# Side-chain swaps in a minibinder against an antitoxin domain protein

The target was the Antitoxin Xre/MbcA/ParS-like toxin-binding domain-containing protein.

Target sequence: MSSTALAEILGVEDQQQLPRTIVLNGLDYSAIERLAELYDLKISEFCNLLPVSQKTLERHKEKRLGIDLADHLVLLGGVYERALEVMETREYALNWLKTPNYAFSYTRPLDLLRTFAGGADVLDELGRIQHGIFV

Starting binder sequence: SIEEDIKKFKEGMGRLTQLAKVMKDRKKLIKKFEKLSKEFLKKYPKEGKKIVEEAVEEFEKVLKQ

Predicted starting complex, target first:
């Protein structure tokens, strides 16, 4: 996913200004809806990847999303972009994210994305796949 | 060391086997699996035989799905 595509998904004008936009303005709620669609997940399922409850999110539907939640959405967008780049198709990327993996103690990579540390582990494994298998 | 080489081989084979679970087009995976197996057996023709046989068994099991 290009930097322009990620910015558009998150509702910002320029990905280079993303940290500044998050701090000053937050993100629009529609970023959650667009990311859930990219991941082929219902909103309820997608919310399980977030550190807040669906009820908490719904109370803020008409407000901008705060900095902590916005940072998490950036992680999810970045992971999707990297998985697509490495696996080449959306079908393979999503299948990989949703299939239990021995590299993660037979946990789905998707389920690690609730934390930044888990996200980093997923990104590291995608790098190992790209450089160890496909190059 | 042989211990480091075994670890790297097993990690690579495990990664290939995992990818075979999620991809329909497995041509690149099969080619890479064969290359890594041949390279490991060339370096360790005696010690590597059972290790490669076990990796092949796991990989072929997934390919049949």
């Amino acid at each position: 996913m290009s930097s322009t595509a990620l910015a558009e998904i998150l509702g910002v004008e320029d990905q280079q200004q993303l940290p500044r936009t998050i701090v000053l303005n937050g993100l629009d709620y529609s970023a959650i809806e667009r990311l859930a669609e990219l991941y082929d997940l219902k909103i309820s399922e997608f919310c399980n990847l977030l550190p807040v409850s669906q009820k908490t999110l719904e109370r803020h539907k008409e407000k901008r999303l705060g900095i902590d939640l916005a940072d998490h959405l950036v992680l999810l967008g970045g992971v999707y972009e990297r998985a697509l780049e490495v696996m080449e198709t959306r079908e393979y990327a999503l299948n990989w994210l949703k299939t239990p993996n021995y590299a993660f103690s037979y946990t789905r990579p998707l389920d690690l994305l609730r934390t930044f540390a888990g996200g980093a582990d997923v990104l590291d494994e995608l790098g190992r796949i790209q450089h160890g298998i496909f190059v | 060391s042989i211990e480091e080489d075994i670890k790297k081989f097993k990690e690579g084979m495990g990664r290939l086997t995992q990818l075979a679970k999620v991809m329909k087009d497995r041509k690149k995976l099969i080619k890479k699996f064969e290359k890594l197996s041949k390279e490991f057996l060339k370096k360790y023709p005696k010690e590597g035989k059972k290790i490669v046989e076990e990796a092949v068994e796991e990989f072929e099991k997934v390919l049949k799905q």

All structures and binding effects described here were computed, not observed in experiments.

## Round 1: V22L and K24H

Binder Val22, in helix 1, lay against target Asn95, Trp96 and Thr99, while the backbone of loop residue Lys24 hydrogen-bonded to target Tyr92. With V22L and K24H introduced, predicted affinity fell sharply. No reliable binding pose emerged. Leucine may have been too long for a snug site, but the two swaps could not be judged separately.

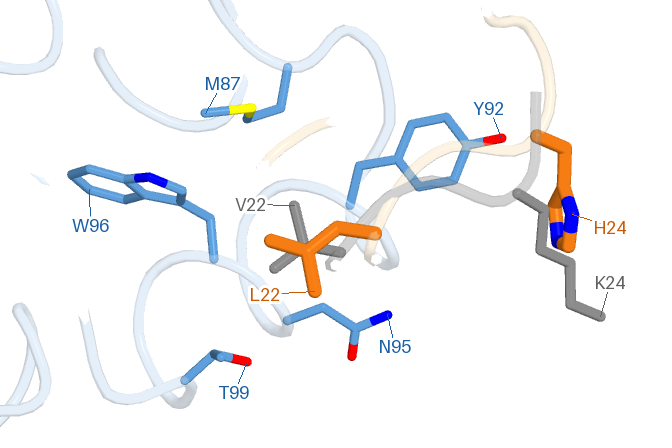
V22L and K24H near target Tyr92, Asn95 and Trp96, with old side chains gray, new ones orange and target residues blue. Each close-up shows one of several predicted models, with close polar atoms joined by dashes; only those that persist from model to model count as bonds in the text.

## Round 2: K28H and K32L

In binder helix 2, Lys28 grazed target Glu88 and Lys32 rested on target Ile133. K28H and K32L were evaluated together, and the prediction was strongly unfavorable. The variant could not be placed with confidence. Removing two positive charges, one near a glutamate, may have contributed. The starting design remained the running best.

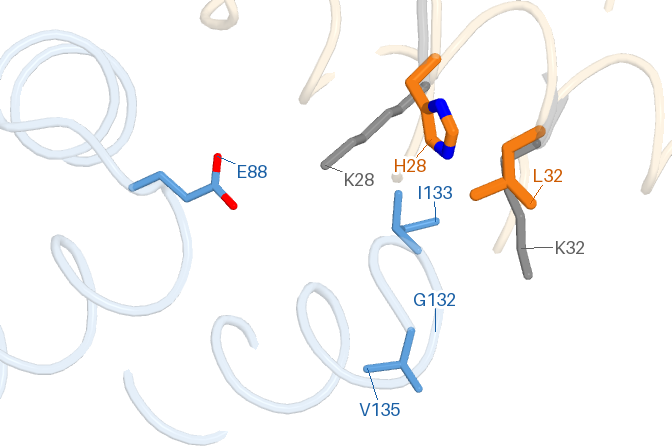
K28H and K32L laid onto the earlier pose, near target Glu88, Gly132 and Ile133.

## Round 3: G14Q and M23R

The swaps were G14Q, at a helix 1 glycine that just reached target Tyr102, and M23R, at a loop methionine lying against target Met87, Tyr92 and Phe134. The predicted hold on the target was tighter.

Gln14 now packed against Tyr102. Arg23 kept both aromatic contacts, hydrogen-bonded to the Met87 backbone and formed a salt bridge with target Glu88. Binder Lys32 also gained a hydrogen bond to the backbone of target Gly132. Arginine plausibly suited this site because its hydrocarbon stem could cover the rings while its charged tip reached polar partners. Neither swap was tested alone, and both were carried into the new running best.

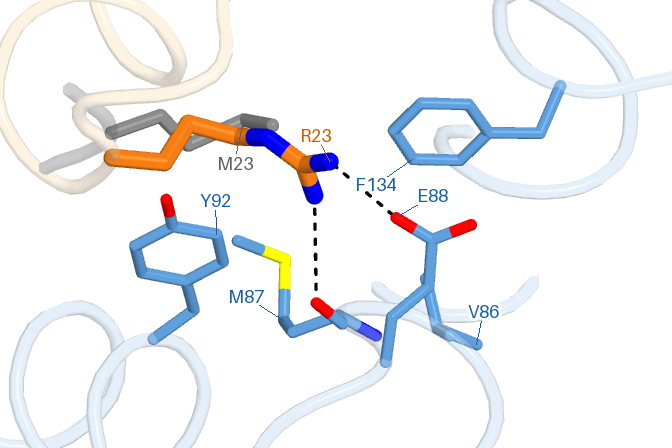
M23R among target Met87, Glu88, Tyr92 and Phe134.

## Round 4: K32L and V62A

Binder Lys32 touched target Gly132 and Ile133, whereas Val62, in helix 3, had no lasting target contact. Introducing K32L and V62A was predicted to lower binding. Leu32 still met Ile133 but had no side-chain donor for Gly132. Binder Lys28 lost a salt bridge it had been making to target Glu88, and binder Asp25 came near that like-charged glutamate. Poorer polar pairing may have explained the decline.

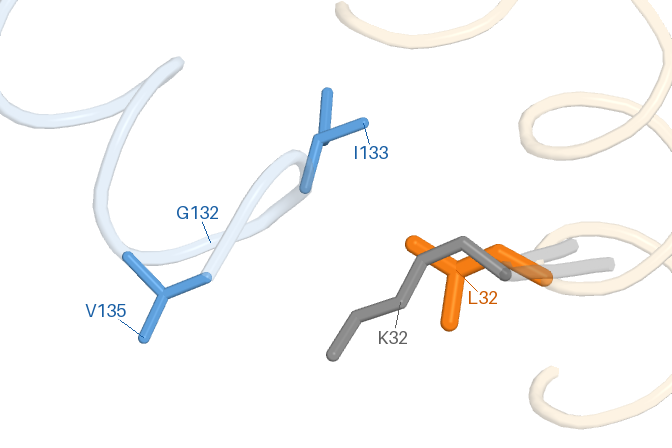
K32L beside target Gly132, Ile133 and Val135.

## Round 5: R23W and K28W

Binder Arg23 and Lys28 each paired with target Glu88 and leaned on target Phe134. With R23W and K28W in place, computed affinity dropped steeply, and no dependable complex was found. The bulky, uncharged rings removed both partners of Glu88 and probably crowded a site better suited to flexible chains.

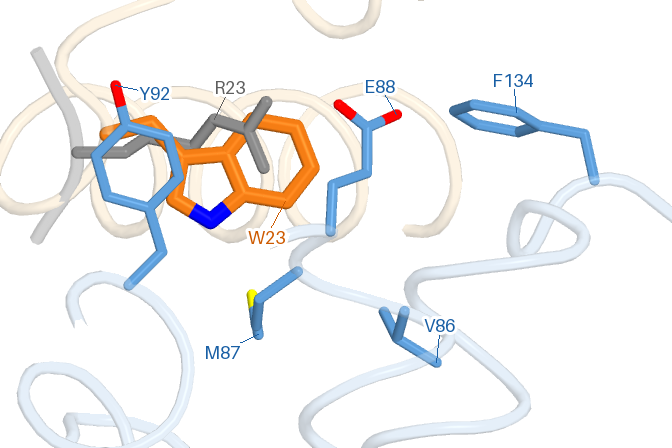
R23W near target Met87, Glu88, Tyr92 and Phe134.

## Round 6: L16I and Q18F

In binder helix 1, Leu16 touched target Ile133, and Gln18 hydrogen-bonded to the backbone of target Pro100 while contacting Asn101 and Tyr102. The predicted effect of L16I and Q18F was unfavorable. The binder shifted, putting Ile16 on target Phe134 and Phe18 on target Trp96 and Thr99. The backbones of binder Glu11 and Arg15 lost their bonds to Tyr102. The new nonpolar contacts apparently did not repay the loss of hydrogen bonds to this target loop.

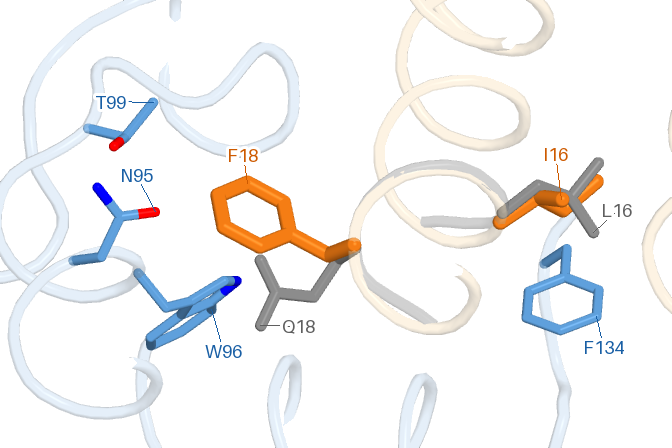
Q18F and L16I near target Trp96, Thr99 and Phe134, with the old binder laid onto the new pose.

## Round 7: Q14G and K32Q

Q14G removed the binder side chain resting on target Tyr102, and K32Q replaced the lysine at target Gly132 and Ile133. The modelled hold was looser. Gly14 made no stable contact, while Gln32 preserved both the hydrogen bond and the packing. Lost contact at position 14, lost charge at position 32 or their combination could have been responsible.

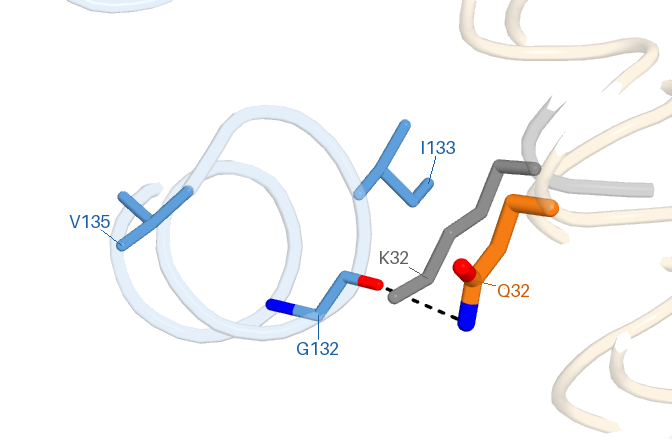
K32Q beside target Gly132, Ile133 and Val135.

## Round 8: R15W and D25L

Binder Arg15, in helix 1, formed a salt bridge with target Glu125 and lay along target Ile129, Ile133 and the like-charged Arg128. Asp25, in the binder loop, contacted target Tyr92. Introducing R15W and D25L was expected to lower binding greatly. No trustworthy pose resulted. Tryptophan could not reproduce the salt bridge, a plausible cost, although losing Asp25 may also have mattered.

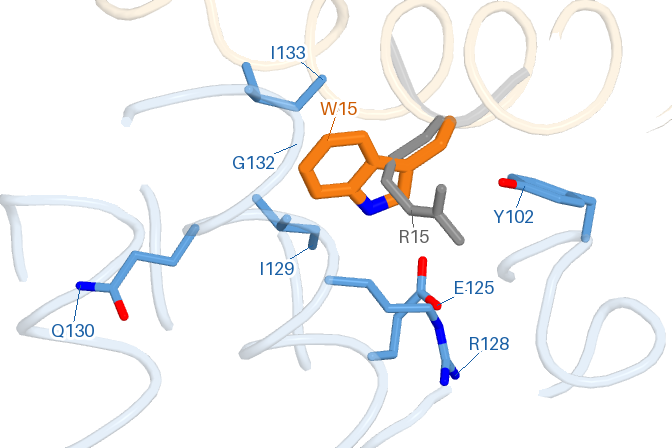
R15W laid onto the earlier pose, near target Glu125, Arg128, Ile129 and Ile133.

## Round 9: Q14G and Q18N

Binder Gln14 and Gln18 both faced the target loop running from Pro100 to Tyr102. With Q14G and Q18N introduced, predicted affinity held about steady, and the running best was retained. Gly14 lost Tyr102, but Asn18 kept the Pro100 hydrogen bond and added one to target Asn101. The shorter amide may thus have offset losses elsewhere, including the salt bridge from binder Lys28 to target Glu88.

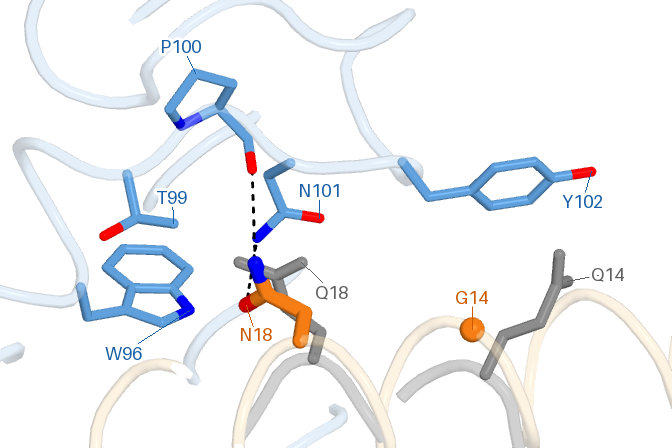
Q18N and Q14G beside target Pro100, Asn101 and Tyr102.

## Round 10: K32L and V56A

Binder Lys32 bonded to the backbone of target Gly132, while Val56, in helix 3, had no regular target partner. K32L and V56A were assessed, and the computed verdict was unfavorable. Leu32 kept only its packing on target Ile133. Binder Arg15 lost its backbone bond to target Tyr102, and binder Leu29 left target Phe134. Two similar results with different helix 3 swaps suggested that the shared K32L was the liability.

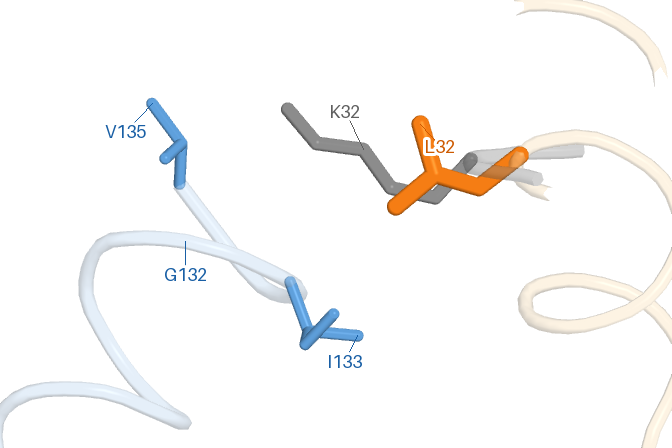
K32L with target Gly132, Ile133 and Val135.

## Round 11: L16F and D25A

L16F enlarged the binder residue on target Ile133, and D25A trimmed the one that met target Tyr92 through packing and a backbone hydrogen bond. The predicted hold was much looser. Both new residues kept those contacts, yet in binder helix 2, Lys28, Leu29 and Lys32 lost target Glu88, Phe134 and Ile133, respectively. Aspartate often stabilizes turns and helix starts, so its removal might have unsettled that helix.

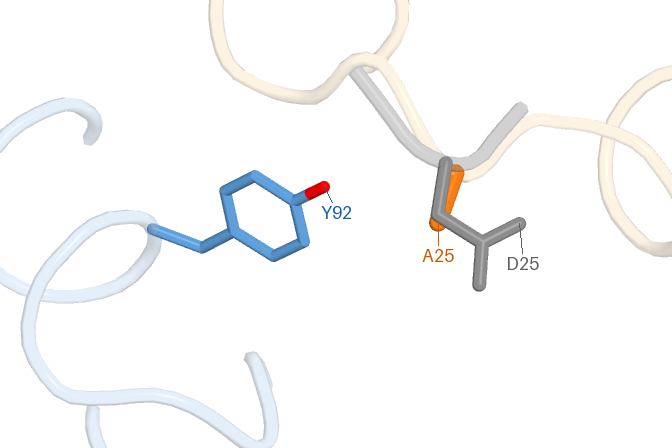
D25A beside target Tyr92.

## Round 12: Q14L and R15Y

Binder Gln14 lay on target Tyr102, and Arg15 paired with target Glu125. Introducing Q14L and R15Y was predicted to weaken binding severely, and the binder's placement was uncertain. As in round 8, an aromatic ring had replaced Arg15, suggesting a need for its charge or flexible reach, though each variant carried a second swap.

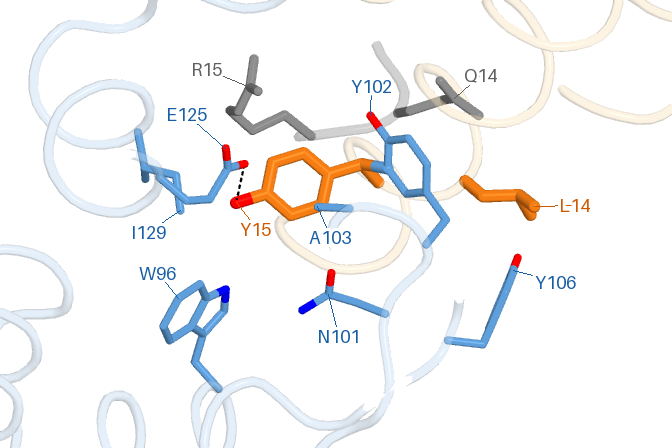
R15Y and Q14L near target Tyr102, Glu125 and Ile129.

## Round 13: G12N and K24D

Binder Gly12, in helix 1, had no persistent target contact, and Lys24 met target Tyr92 only through a backbone hydrogen bond. With G12N and K24D introduced, predicted affinity rose.

Asn12 settled against target Gly132 and Ile133, and Asp24 both hydrogen-bonded to Tyr92 and packed against it. A carboxylate is a good acceptor for a tyrosine hydroxyl, and asparagine offered surface that glycine lacked. Together these gains seemingly outweighed the costs: binder Leu29 and Lys32 lost their target contacts, and binder Asp25 approached the negative charge of target Glu88. Both swaps joined the running best.

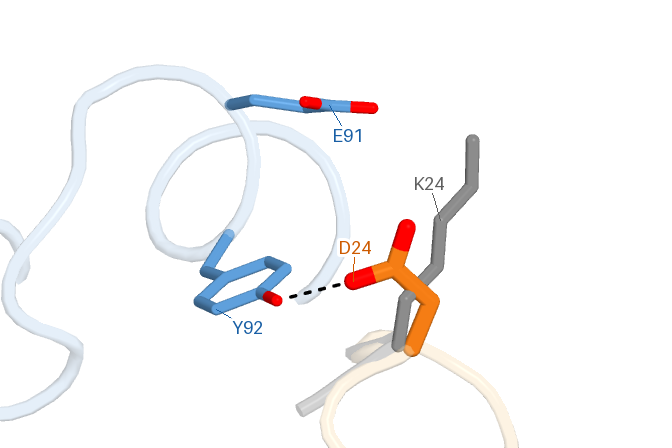
K24D beside target Glu91 and Tyr92.

## Round 14: R23V and D24L

Binder Arg23 engaged target Met87, Glu88, Tyr92 and Phe134, and Asp24 bonded to Tyr92. R23V and D24L were evaluated, and the prediction was strongly unfavorable. Val23 retained only Tyr92, while Leu24 merely brushed target Glu91 and Tyr92. The likely cause was the loss of the loop's salt bridge and side-chain hydrogen bonds, along with much of its packing.

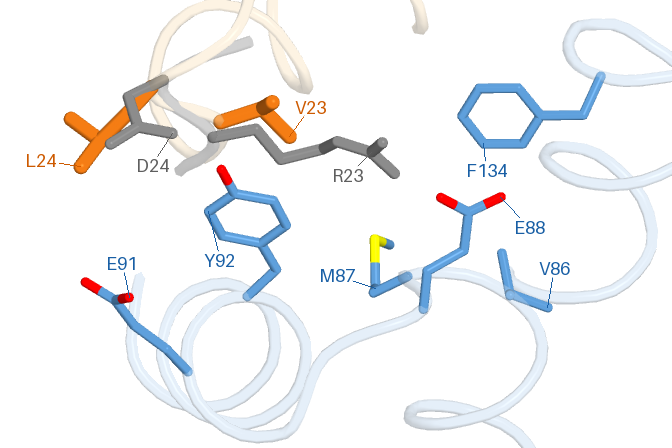
R23V and D24L near target Met87, Glu88, Glu91 and Tyr92.

## Round 15: L16W and Q18L

L16W replaced the binder leucine on target Ile133, and Q18L replaced the glutamine at target Pro100 and Asn101. The computed hold was far looser, with no convincing pose to inspect. Like phenylalanine in round 6, leucine at position 18 could not donate a side-chain hydrogen bond, which may have hurt. Tryptophan may also have been too large for position 16.

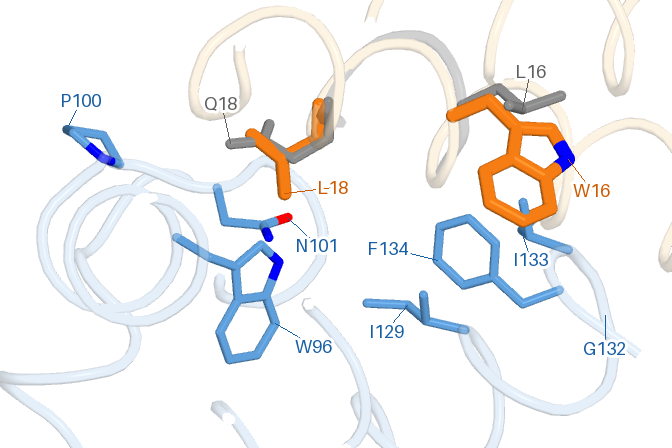
Q18L and L16W laid onto the earlier pose, near target Pro100, Asn101 and Ile133.

## Round 16: Q14G and L16F

Binder Gln14 and Leu16 rested on target Tyr102 and Ile133, respectively. Introducing Q14G and L16F was predicted to leave binding roughly intact, and neither swap was kept. Gly14 scarcely reached Tyr102, Phe16 stayed on Ile133, and binder Leu29 regained target Phe134. Phenylalanine thus seemed tolerable here, which pointed toward D25A as the main problem in round 11, although the parent designs differed.

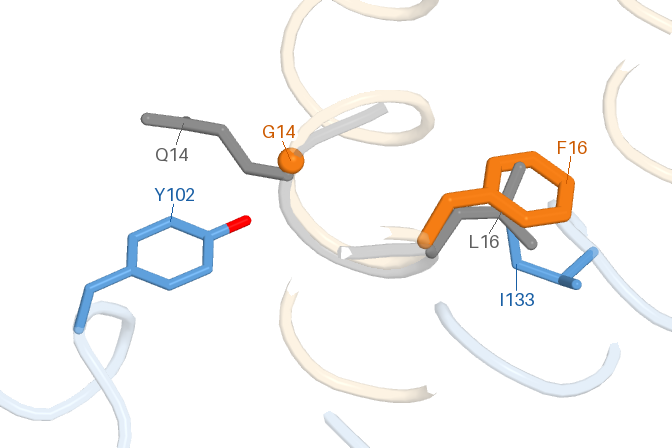
L16F and Q14G with target Ile133 and Tyr102.

## Round 17: R23L and D24L

Binder Arg23 and Asp24 supplied polar links to target Met87, Glu88 and Tyr92. With R23L and D24L introduced, modelled affinity fell sharply. Both leucines packed against Tyr92, and the Leu24 backbone bonded to it, but position 23 lost target Met87, Glu88 and Phe134. As in round 14, nonpolar contact with the tyrosine appeared to be a poor substitute for the wider network.

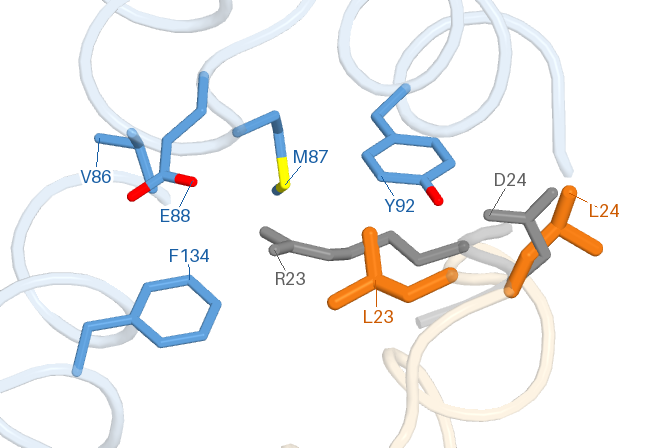
R23L and D24L near target Met87, Glu88, Tyr92 and Phe134.

## Round 18: L19M and D25S

Binder Leu19, in helix 1, nestled among target Met87, Ile129, Ile133 and Phe134, and Asp25 touched target Tyr92. The predicted effect of L19M and D25S was highly unfavorable. Ser25 kept the Tyr92 contacts, but Met19 lost Ile133. Binder Asn12 also lost its packing, and binder Arg23 its bond to Met87. Methionine may have fitted the hydrophobic patch less well, or removing Asp25 may again have disturbed the loop.

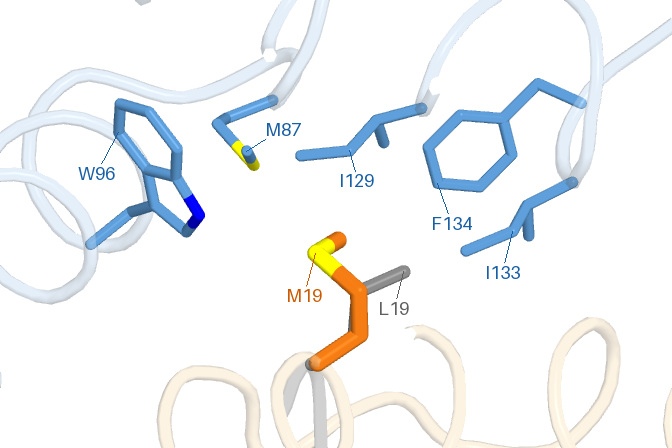
L19M among target Met87, Ile129, Ile133 and Phe134.

## Round 19: L19Y and K28I

L19Y replaced the binder leucine in that same patch, and K28I replaced the lysine contacting target Glu88 and Phe134. The predicted hold was much looser, and no credible pose was obtained. Tyrosine probably brought excess bulk and a hydroxyl into a nonpolar site, while isoleucine could not form a salt bridge.

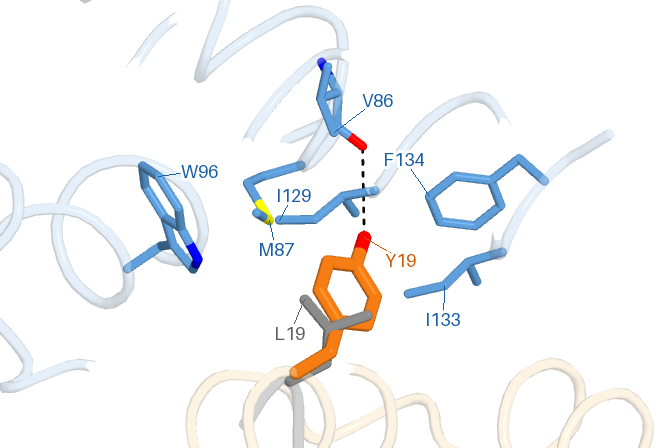
L19Y among target Met87, Trp96, Ile129 and Phe134.

## The overall best design

The best design came from round 13 and carried G12N, G14Q, M23R and K24D. It was predicted to bind far better than the starting design, with a confidently modelled interface.

Final sequence: SIEEDIKKFKENMQRLTQLAKVRDDRKKLIKKFEKLSKEFLKKYPKEGKKIVEEAVEEFEKVLKQ

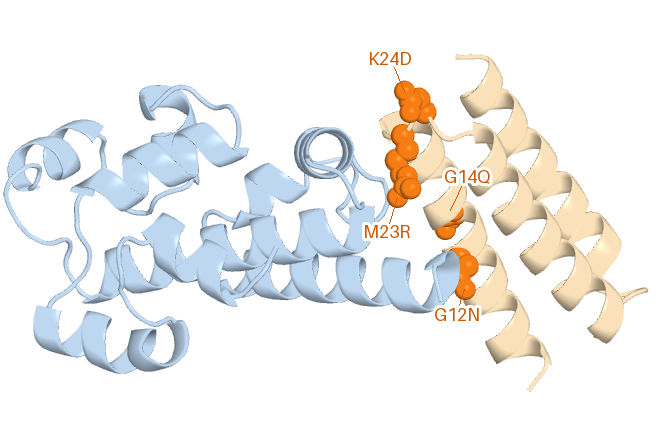
The whole final complex, with the target pale blue, the binder pale orange and side chains that differ from the start as orange spheres.

## What this target wanted from a binder

Because swaps came in pairs, preferences at single positions remained inferences. Along binder helix 1, the predictions favored a nonpolar core: Leu19 among target Met87, Ile129, Ile133 and Phe134, Val22 against target Trp96, and leucine or phenylalanine at position 16. Around it they favored Arg15 opposite target Glu125, an amide at position 18 for the backbone of target Pro100, and Asn12 against target Gly132 and Ile133. Binder Gln14 added contact with target Tyr102 but seemed less essential.

In the binder loop and helix 2, the predictions favored long, positive side chains at positions 23 and 28 for target Glu88, with aspartates at 24 and 25 beside target Tyr92. They also favored keeping binder Lys32, at least while it touched the target.

The variants they disfavored included those with aromatic rings at binder positions 15, 19 or 23, those lacking Asp25, and those that traded the polar side chains at 18, 23, 24 or 28 for hydrophobic ones.